The target was the bacterial ubiquinone/menaquinone biosynthesis C-methyltransferase UbiE.

Target sequence: MMRRRRTARAARFRWAFGPTRPLARAVASAAAQALFTPRADRIIDLIGLEPGKRYLDLGCGTGAYARLLAGRAGLDEPPVLADIVPGPGAVDVVVWPEQLPFADASFDCITCLYFIRRFDDDVVRGLALELSRVLAPGGAALVLEIAPVRNPALDRFHRWLTGAGCAEVDLRGWGRLAALFTGCGFGAIDLVNVGPFLVPPIPRVGVLLRHFPAAAPSERAHHRLDDAGAVGDAGNAGLQAGEDIPGDSAG

Starting minibinder sequence: MEEIKKLLKKLIKNPEVRKLFEKFKKEYYEKFVKKGLFDFSEEDLIFLFVTYIAFFYDDGFLD

The two are predicted to dock like this:
Amino acid sequence: MMRRRRTARAARFRWAFGPTRPLARAVASAAAQALFTPRADRIIDLIGLEPGKRYLDLGCGTGAYARLLAGRAGLDEPPVLADIVPGPGAVDVVVWPEQLPFADASFDCITCLYFIRRFDDDVVRGLALELSRVLAPGGAALVLEIAPVRNPALDRFHRWLTGAGCAEVDLRGWGRLAALFTGCGFGAIDLVNVGPFLVPPIPRVGVLLRHFPAAAPSERAHHRLDDAGAVGDAGNAGLQAGEDIPGDSAG
Amino acid sequence: MEEIKKLLKKLIKNPEVRKLFEKFKKEYYEKFVKKGLFDFSEEDLIFLFVTYIAFFYDDGFLD
């Protein structure tokens, strides 16, 4: 059982910040602003982040990105920031992936960004079960990670650049990643991307995990059969979803 | 994209950035080119070098 192989998270790309730290930071900041606004909006949309939602960021690092997403989405309640180590940022809760210290159905939106590559499949499977447990009905979780490159020589270069060349890091393609979340109780598992990234051209894989809403008392309302929702003929019975019927929002 | 390429060319003219890039390029050569794996143009290497720095910043790797 591999529990704690996170040494690579603290590892630095040794030429990234050393003697040119102010200049590297200026380049990164300008590029980040150009890159992150569209990606942030895409992530917000994918997980349905909006005022009233309870938001968990697992593997939060400094927490800066989760706070960016929350602020942009207009959240009143701050995100809960969790990681396996007390980082230099404001980590709210130190956690282990296979046993999250949260109640069932306590979050509506979850992000798990660039977190799982340091864990073997058994640990990620345990995390999948815990994500399913803590995610509320109708909730969504996004798992995003660096992906391997198909060309072997370019993959070696990619792993060298990202620090993913060590034995403690496992980069997973779409099929392997999605399989780890299958059979964990999610109603939908979708492969997603968070936008084209020409800068940097780092391959990523995203999996969107959703629970179906709680079984709503379907409004088949036919005391007002005169005009209430679509009264179905024999062939199409009320599948026009009471999806937006007022009784479903936790918000 | 052309605006990003212009910015990268301007930044690589900075002596401190150039020094760091040359160190990166030397290690790249030893690990990949010298071994016959592949060889990127210098323009492509500058692009990769600078954009990977930006990625590490935004991903929190460097915190």

All structures and binding outcomes described here were predicted by computation, and none was measured in an assay.

The first variant carried the binder swaps E27→Y, in helix 2, and D58→L, in the C-terminal loop, and it underperformed the starting design in silico. Neither sequence could be placed reliably on the target, so contacts offered no explanation. The starting design remained the parent, the sequence on which new swaps were made.

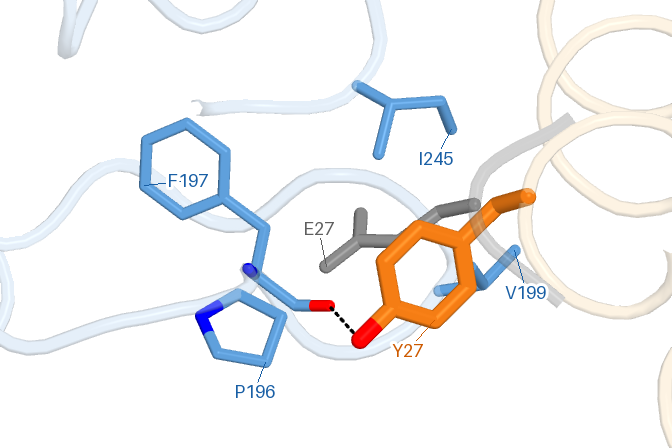
E27→Y overlaid near target P196, F197, V199 and I245, with the old side chain gray, the new one orange and target residues blue. In every panel, a dashed line is a polar contact in that particular model; the text goes by what most predictions agree on, which may be fewer bonds.

Combining V50→A in helix 3 with F56→H just beyond it had a large positive predicted effect. A defined pose appeared, in which H56 hydrogen-bonded to the backbone of target W160, L161 and G163, while A50 grazed target V27 and A31. Histidine offers polar ring atoms that phenylalanine lacks, and alanine may have eased crowding, although their contributions were not separated. This variant became the parent.

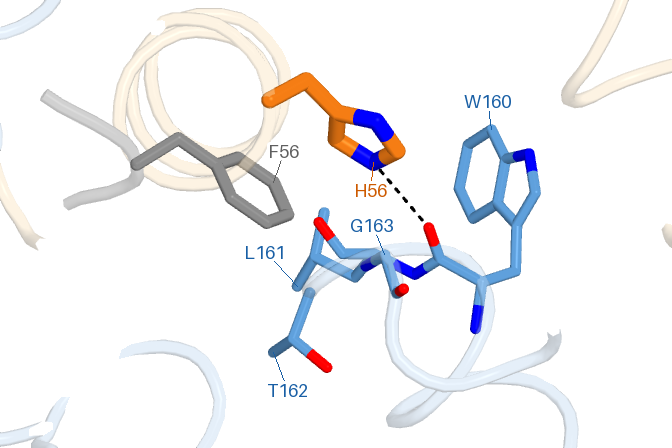
F56→H beside target W160, L161, T162 and G163.

With L7→V in helix 1 and F40→D in the loop before helix 3, the binder underperformed in silico. Position 7 lost its light contact with target A30, position 40 left target F157, and the pose moved. A carboxylate is a poor partner for an aromatic face, which may explain part of the loss.

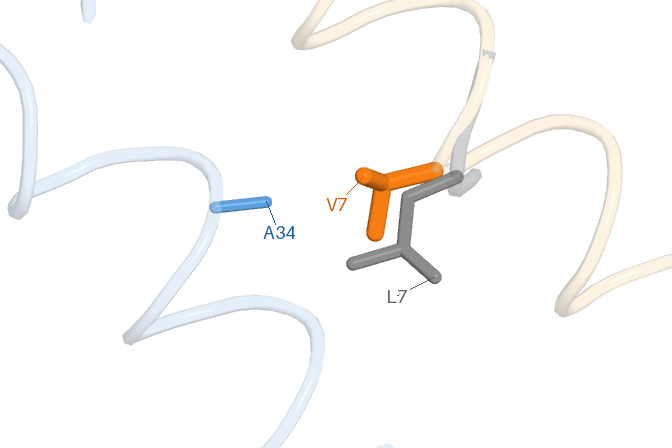
L7→V shown with target A34.

The predicted effect of the loop swaps F38→G and D59→I was negative. Glycine removed the ring that had covered target A153, L154 and F157. Isoleucine gave up a salt bridge to target R118 and, in an altered pose, met target A28, T62 and P88. This new packing apparently did not make up for the losses.

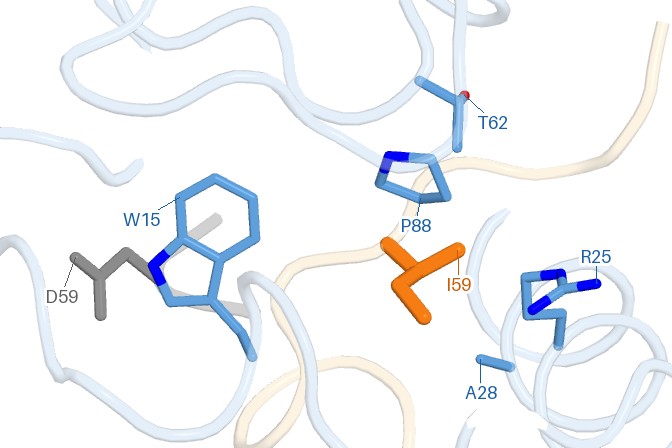
D59→I with target W15, R25, A28, T62 and P88.

A variant bearing F24→L and K31→Q, both in helix 2, underperformed by a wide margin in silico. Both original side chains had rested against target W160. L24 still did, but Q31 moved to target F157, and helix 1 rearranged its contacts as the binder shifted. The shorter side chains may have enclosed the tryptophan less effectively.

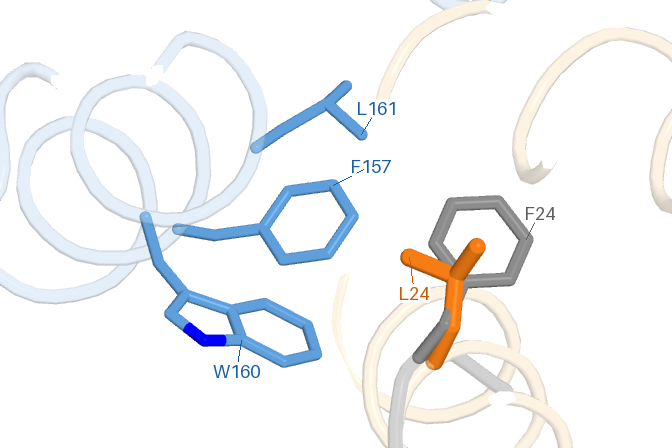
F24→L beside target F157, W160 and L161.

Pairing L48→F in helix 3 with D59→S had an essentially neutral predicted effect, and the parent was retained. F48 kept the leucine's contacts with target L161 and P200 and also reached target F157 and V199, whereas S59 lost the salt bridge to target R118. A gain and a loss may have cancelled, or both may have mattered little.

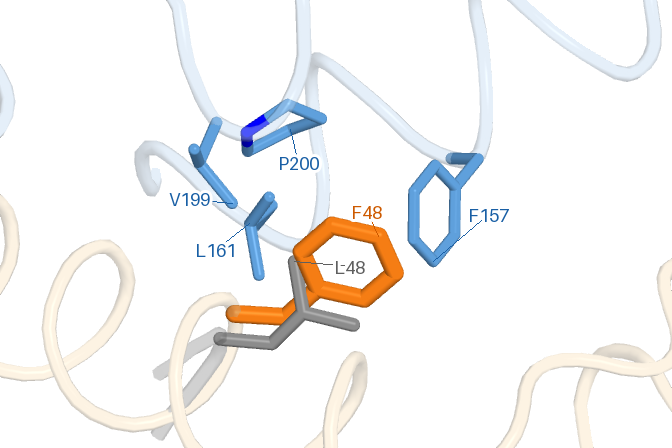
L48→F among target F157, L161, V199 and P200.

For K31→V with F38→W, the predicted effect was strongly negative. Position 31 moved from target W160 to F157, and W38 found no stable partner where phenylalanine had touched target A153, L154 and F157. A larger ring did not bring more packing in this displaced pose, and valine probably lacked the reach of lysine's long aliphatic stem.

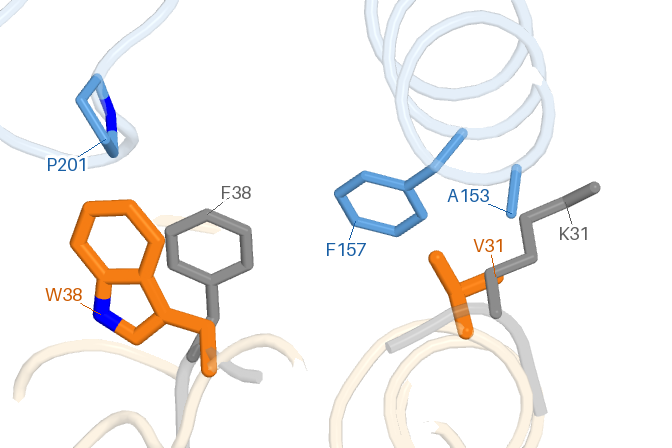
F38→W and K31→V with target A153, F157 and P201.

The variant combining A50→W with L62→H, near the C terminus, underperformed severely in silico. W50 pressed on target V27 and A31, while H62 lost the leucine's faint contacts with target A28 and T62. The binder shifted, separating its F47 and A54 from target A34 and A28, respectively. The bulky indole may have wedged helix 3 away from the target helix.

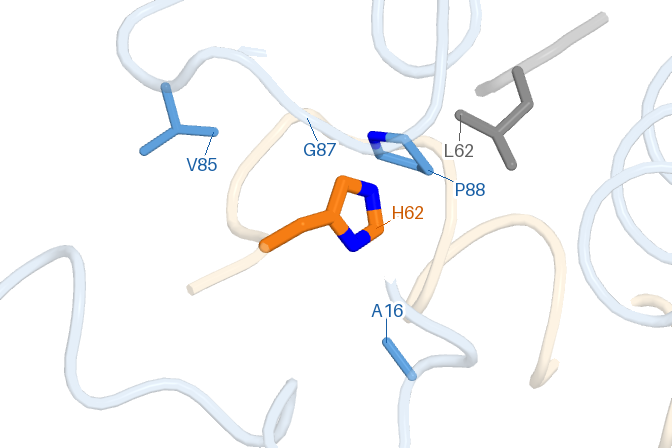
L62→H with target A16, V85, G87 and P88.

Introducing Y52→W in helix 3 together with D59→W had a negative predicted effect. W52 still lay against target W15, W160 and L161 but lacked the tyrosine's hydrogen bond to target W15. W59 exchanged the salt bridge to target R118 for packing against target Y114, and the pose changed. Added aromatic surface seemingly did not repay the lost polar interactions.

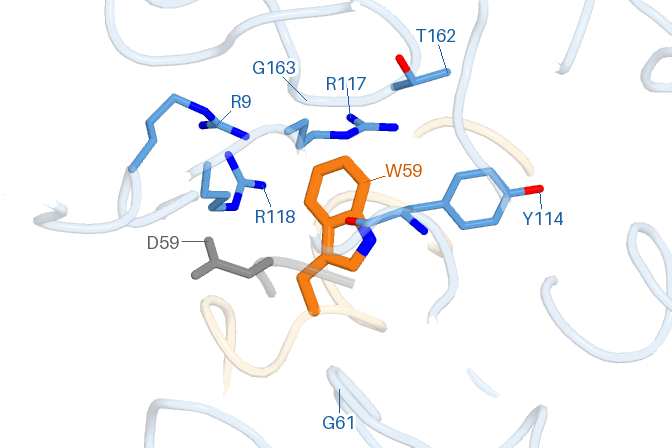
D59→W with target residues including Y114, R117 and R118.

When A50→W was paired with L62→T, the binder underperformed in silico. W50 again met target V27 and A31, and the new threonine only brushed target Y114. As in the other W50 variant, the pose moved and binder L11 and F47 left target A26 and A34. This repetition suggested limited room at position 50, although position 62 had changed both times.

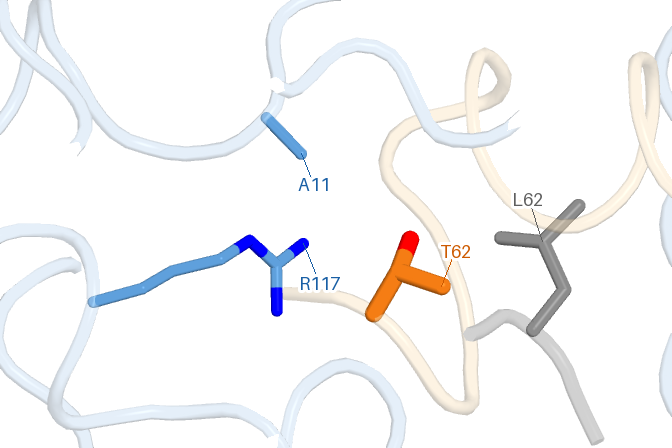
L62→T with target A11 and R117.

The loop swaps F40→M and D58→L gave a negative predicted effect. Methionine did not hold the contact with target F157, and L58 lost the aspartate's marginal contacts with target F13 and G61. Binder F38 also disengaged from target A153, L154 and F157. Since both variants at position 40 disturbed F38, the F40 ring may have helped organize this loop.

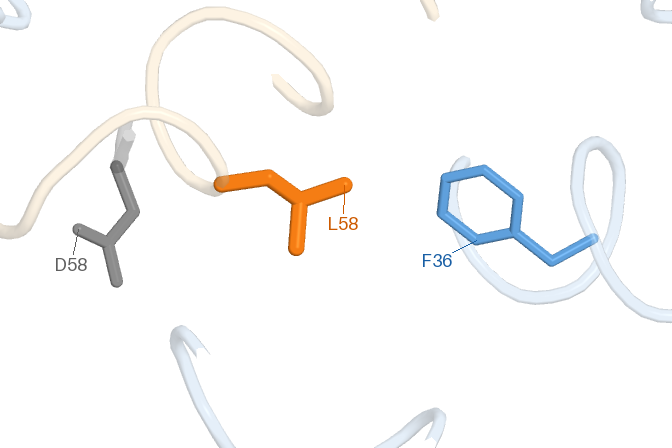
D58→L shown with target F36.

Adding hydroxyl groups through F32→Y in helix 2 and F61→Y in the C-terminal loop made the binder underperform greatly in silico. Y32 retained target F157 and W160 but lost R156, and Y61 moved from the edge of target Y114 to V85, G87 and P88. Either hydroxyl could have prompted the accompanying change of pose, but the contacts did not explain the size of the decline.

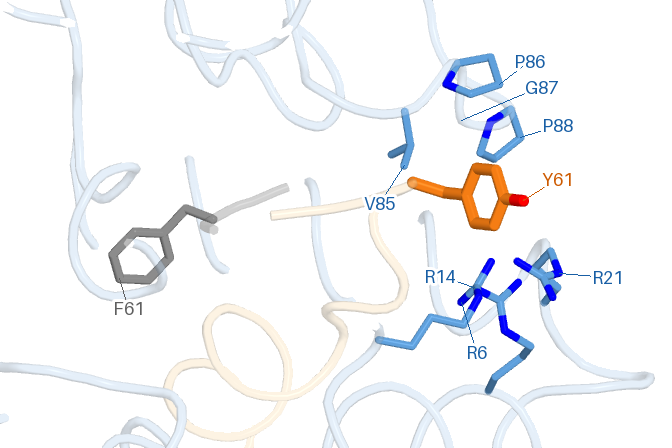
F61→Y with target residues including V85, P86, G87 and P88.

The variant with L11→W in helix 1 and L48→F outperformed the parent in silico, and both swaps were carried forward. W11 covered target V27, A30 and A31, where leucine had met A26 and V27, and F48 again added target F157 and V199. In the adjusted pose, binder T51 gained a hydrogen bond to the backbone of target V199. Both rings plausibly filled nonpolar space, though neither swap was tested alone.

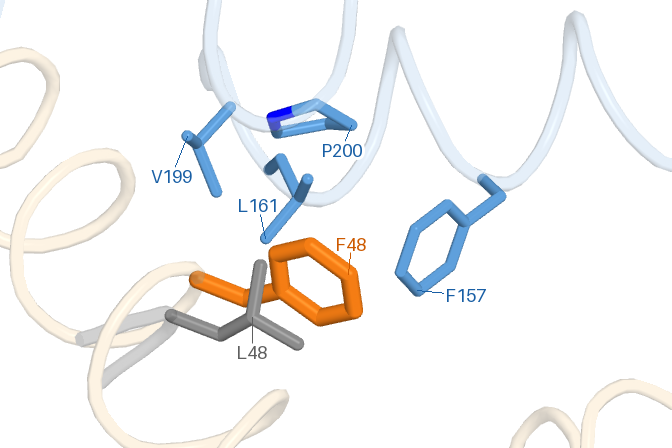
L48→F beside target F157, L161, V199 and P200.

In this new parent, Y52→F with H56→G had a strongly negative predicted effect, and no reliable pose remained. Y52 had lain against target W160 and L161, a role phenylalanine could in principle fill. Glycine, however, had no side chain to replace the hydrogen bonds from H56 to the target backbone, making it the likelier cause.

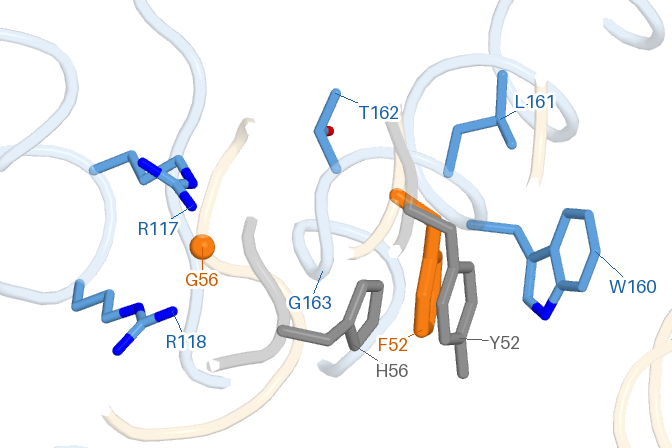
H56→G and Y52→F overlaid on the parent's pose near target W160, L161, T162 and G163.

A binder carrying F55→R, at the end of helix 3, and L62→V underperformed heavily in silico and could not be positioned with confidence. F55 had occupied a largely aromatic site formed by target F36, Y114, R117, T162 and F197, where another positive charge would probably be unwelcome. L62 had touched target A24 and hydrogen-bonded to target R21 through its backbone, which valine could also have done.

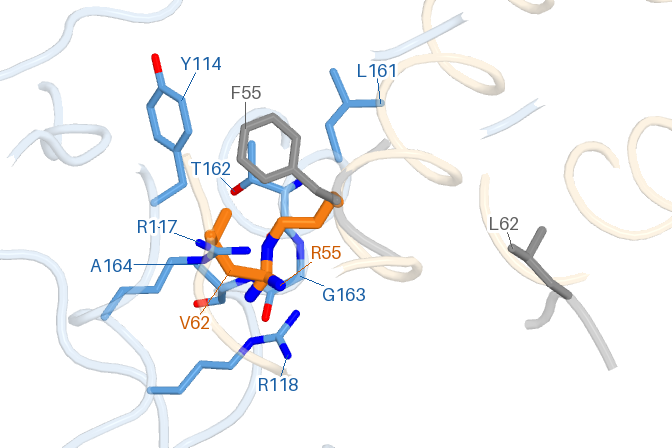
F55→R and L62→V overlaid on the parent's pose near target Y114, R117, R118 and T162.

Together, F24→V and A54→L produced a large negative predicted effect and left the binding mode unresolved. F24 had covered target W160 and L161, and A54, in helix 3, had fitted against target A32 and F36. Valine may have left a gap at the first site, while leucine may have overfilled the second.

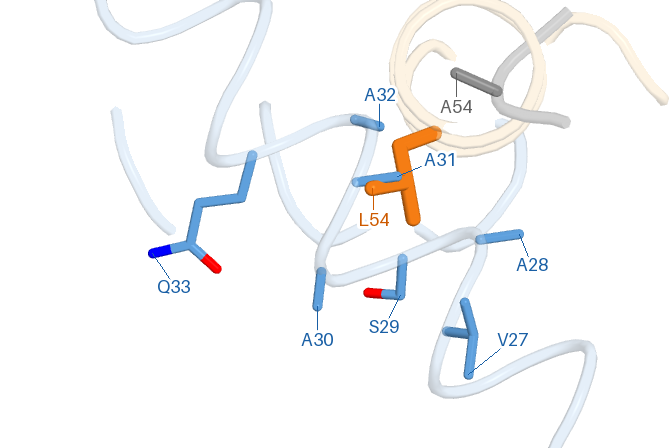
A54→L overlaid on the parent's pose beside target residues V27 to Q33.

With H56→F and the C-terminal swap D63→E, the binder underperformed drastically in silico and lost its defined pose. D63 had bonded to target R21 through its backbone, which glutamate shares, whereas phenylalanine could not reproduce the histidine's hydrogen bonds. Every sequence lacking H56 also lacked a dependable pose, supporting the inference that it served as an anchor.

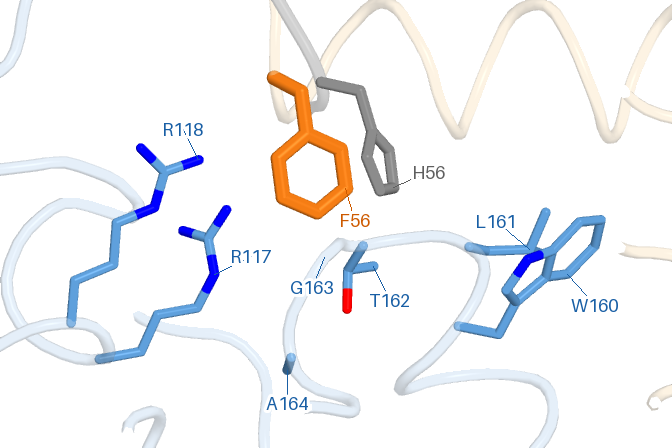
H56→F overlaid on the parent's pose near target W160, L161, T162 and G163.

The predicted effect of L8→M in helix 1 with F47→L in helix 3 was positive, and both were kept. M8 lightly touched target V27 and A31, where leucine had made no lasting contact, and L47 preserved the packing against target V199. Binder E16 gained a salt bridge to target R21 as D63 lost its bond there, and binder L7 and T51 settled against target A30 and L161, respectively. The benefit may therefore have been largely indirect.

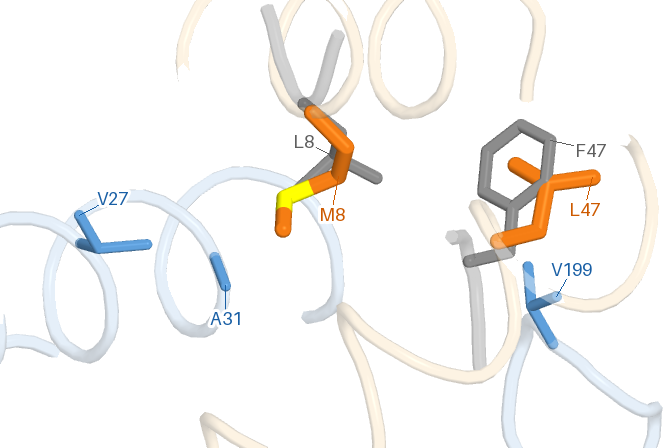
F47→L and L8→M with target V27, A31 and V199.

This variant was the best overall. It carried L8→M, L11→W, F47→L, L48→F, V50→A and F56→H, far outperformed the starting design in silico, and had a confidently modelled interface.

Final sequence: MEEIKKLMKKWIKNPEVRKLFEKFKKEYYEKFVKKGLFDFSEEDLILFFATYIAFHYDDGFLD

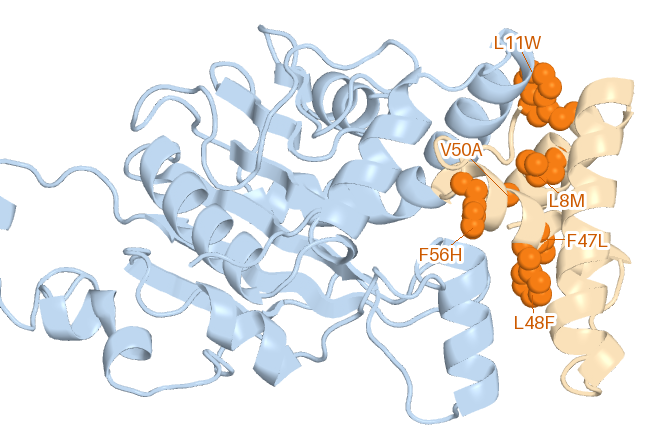
The final complex, with the target pale blue, the binder pale orange and side chains that differ from the start as orange spheres.

Overall, the predictions favored a broad nonpolar interface positioned by a few polar contacts. The best supported of these was histidine at binder position 56, bonded to the backbone of target W160, L161 and G163, with further links from binder T51 and E16. Aromatic side chains at binder positions 24, 28, 32, 38, 40, 48 and 52 surrounded target F157, W160 and L161, while binder F55 sat among target F36, Y114 and F197. Along the target helix from L23 to L35, the favored designs presented tryptophan at position 11, aliphatic residues at 4, 7, 17 and 53, and alanine at 50 and 54.

The predictions disfavored bulk at binder positions 50 and 54, charge at 40 and 55, and removal of H56. They also went against every replacement tried for binder F24, K31, F32, F38, F40 and Y52, even where one aromatic ring replaced another. Because the swaps always came in pairs, each of these preferences remained an inference.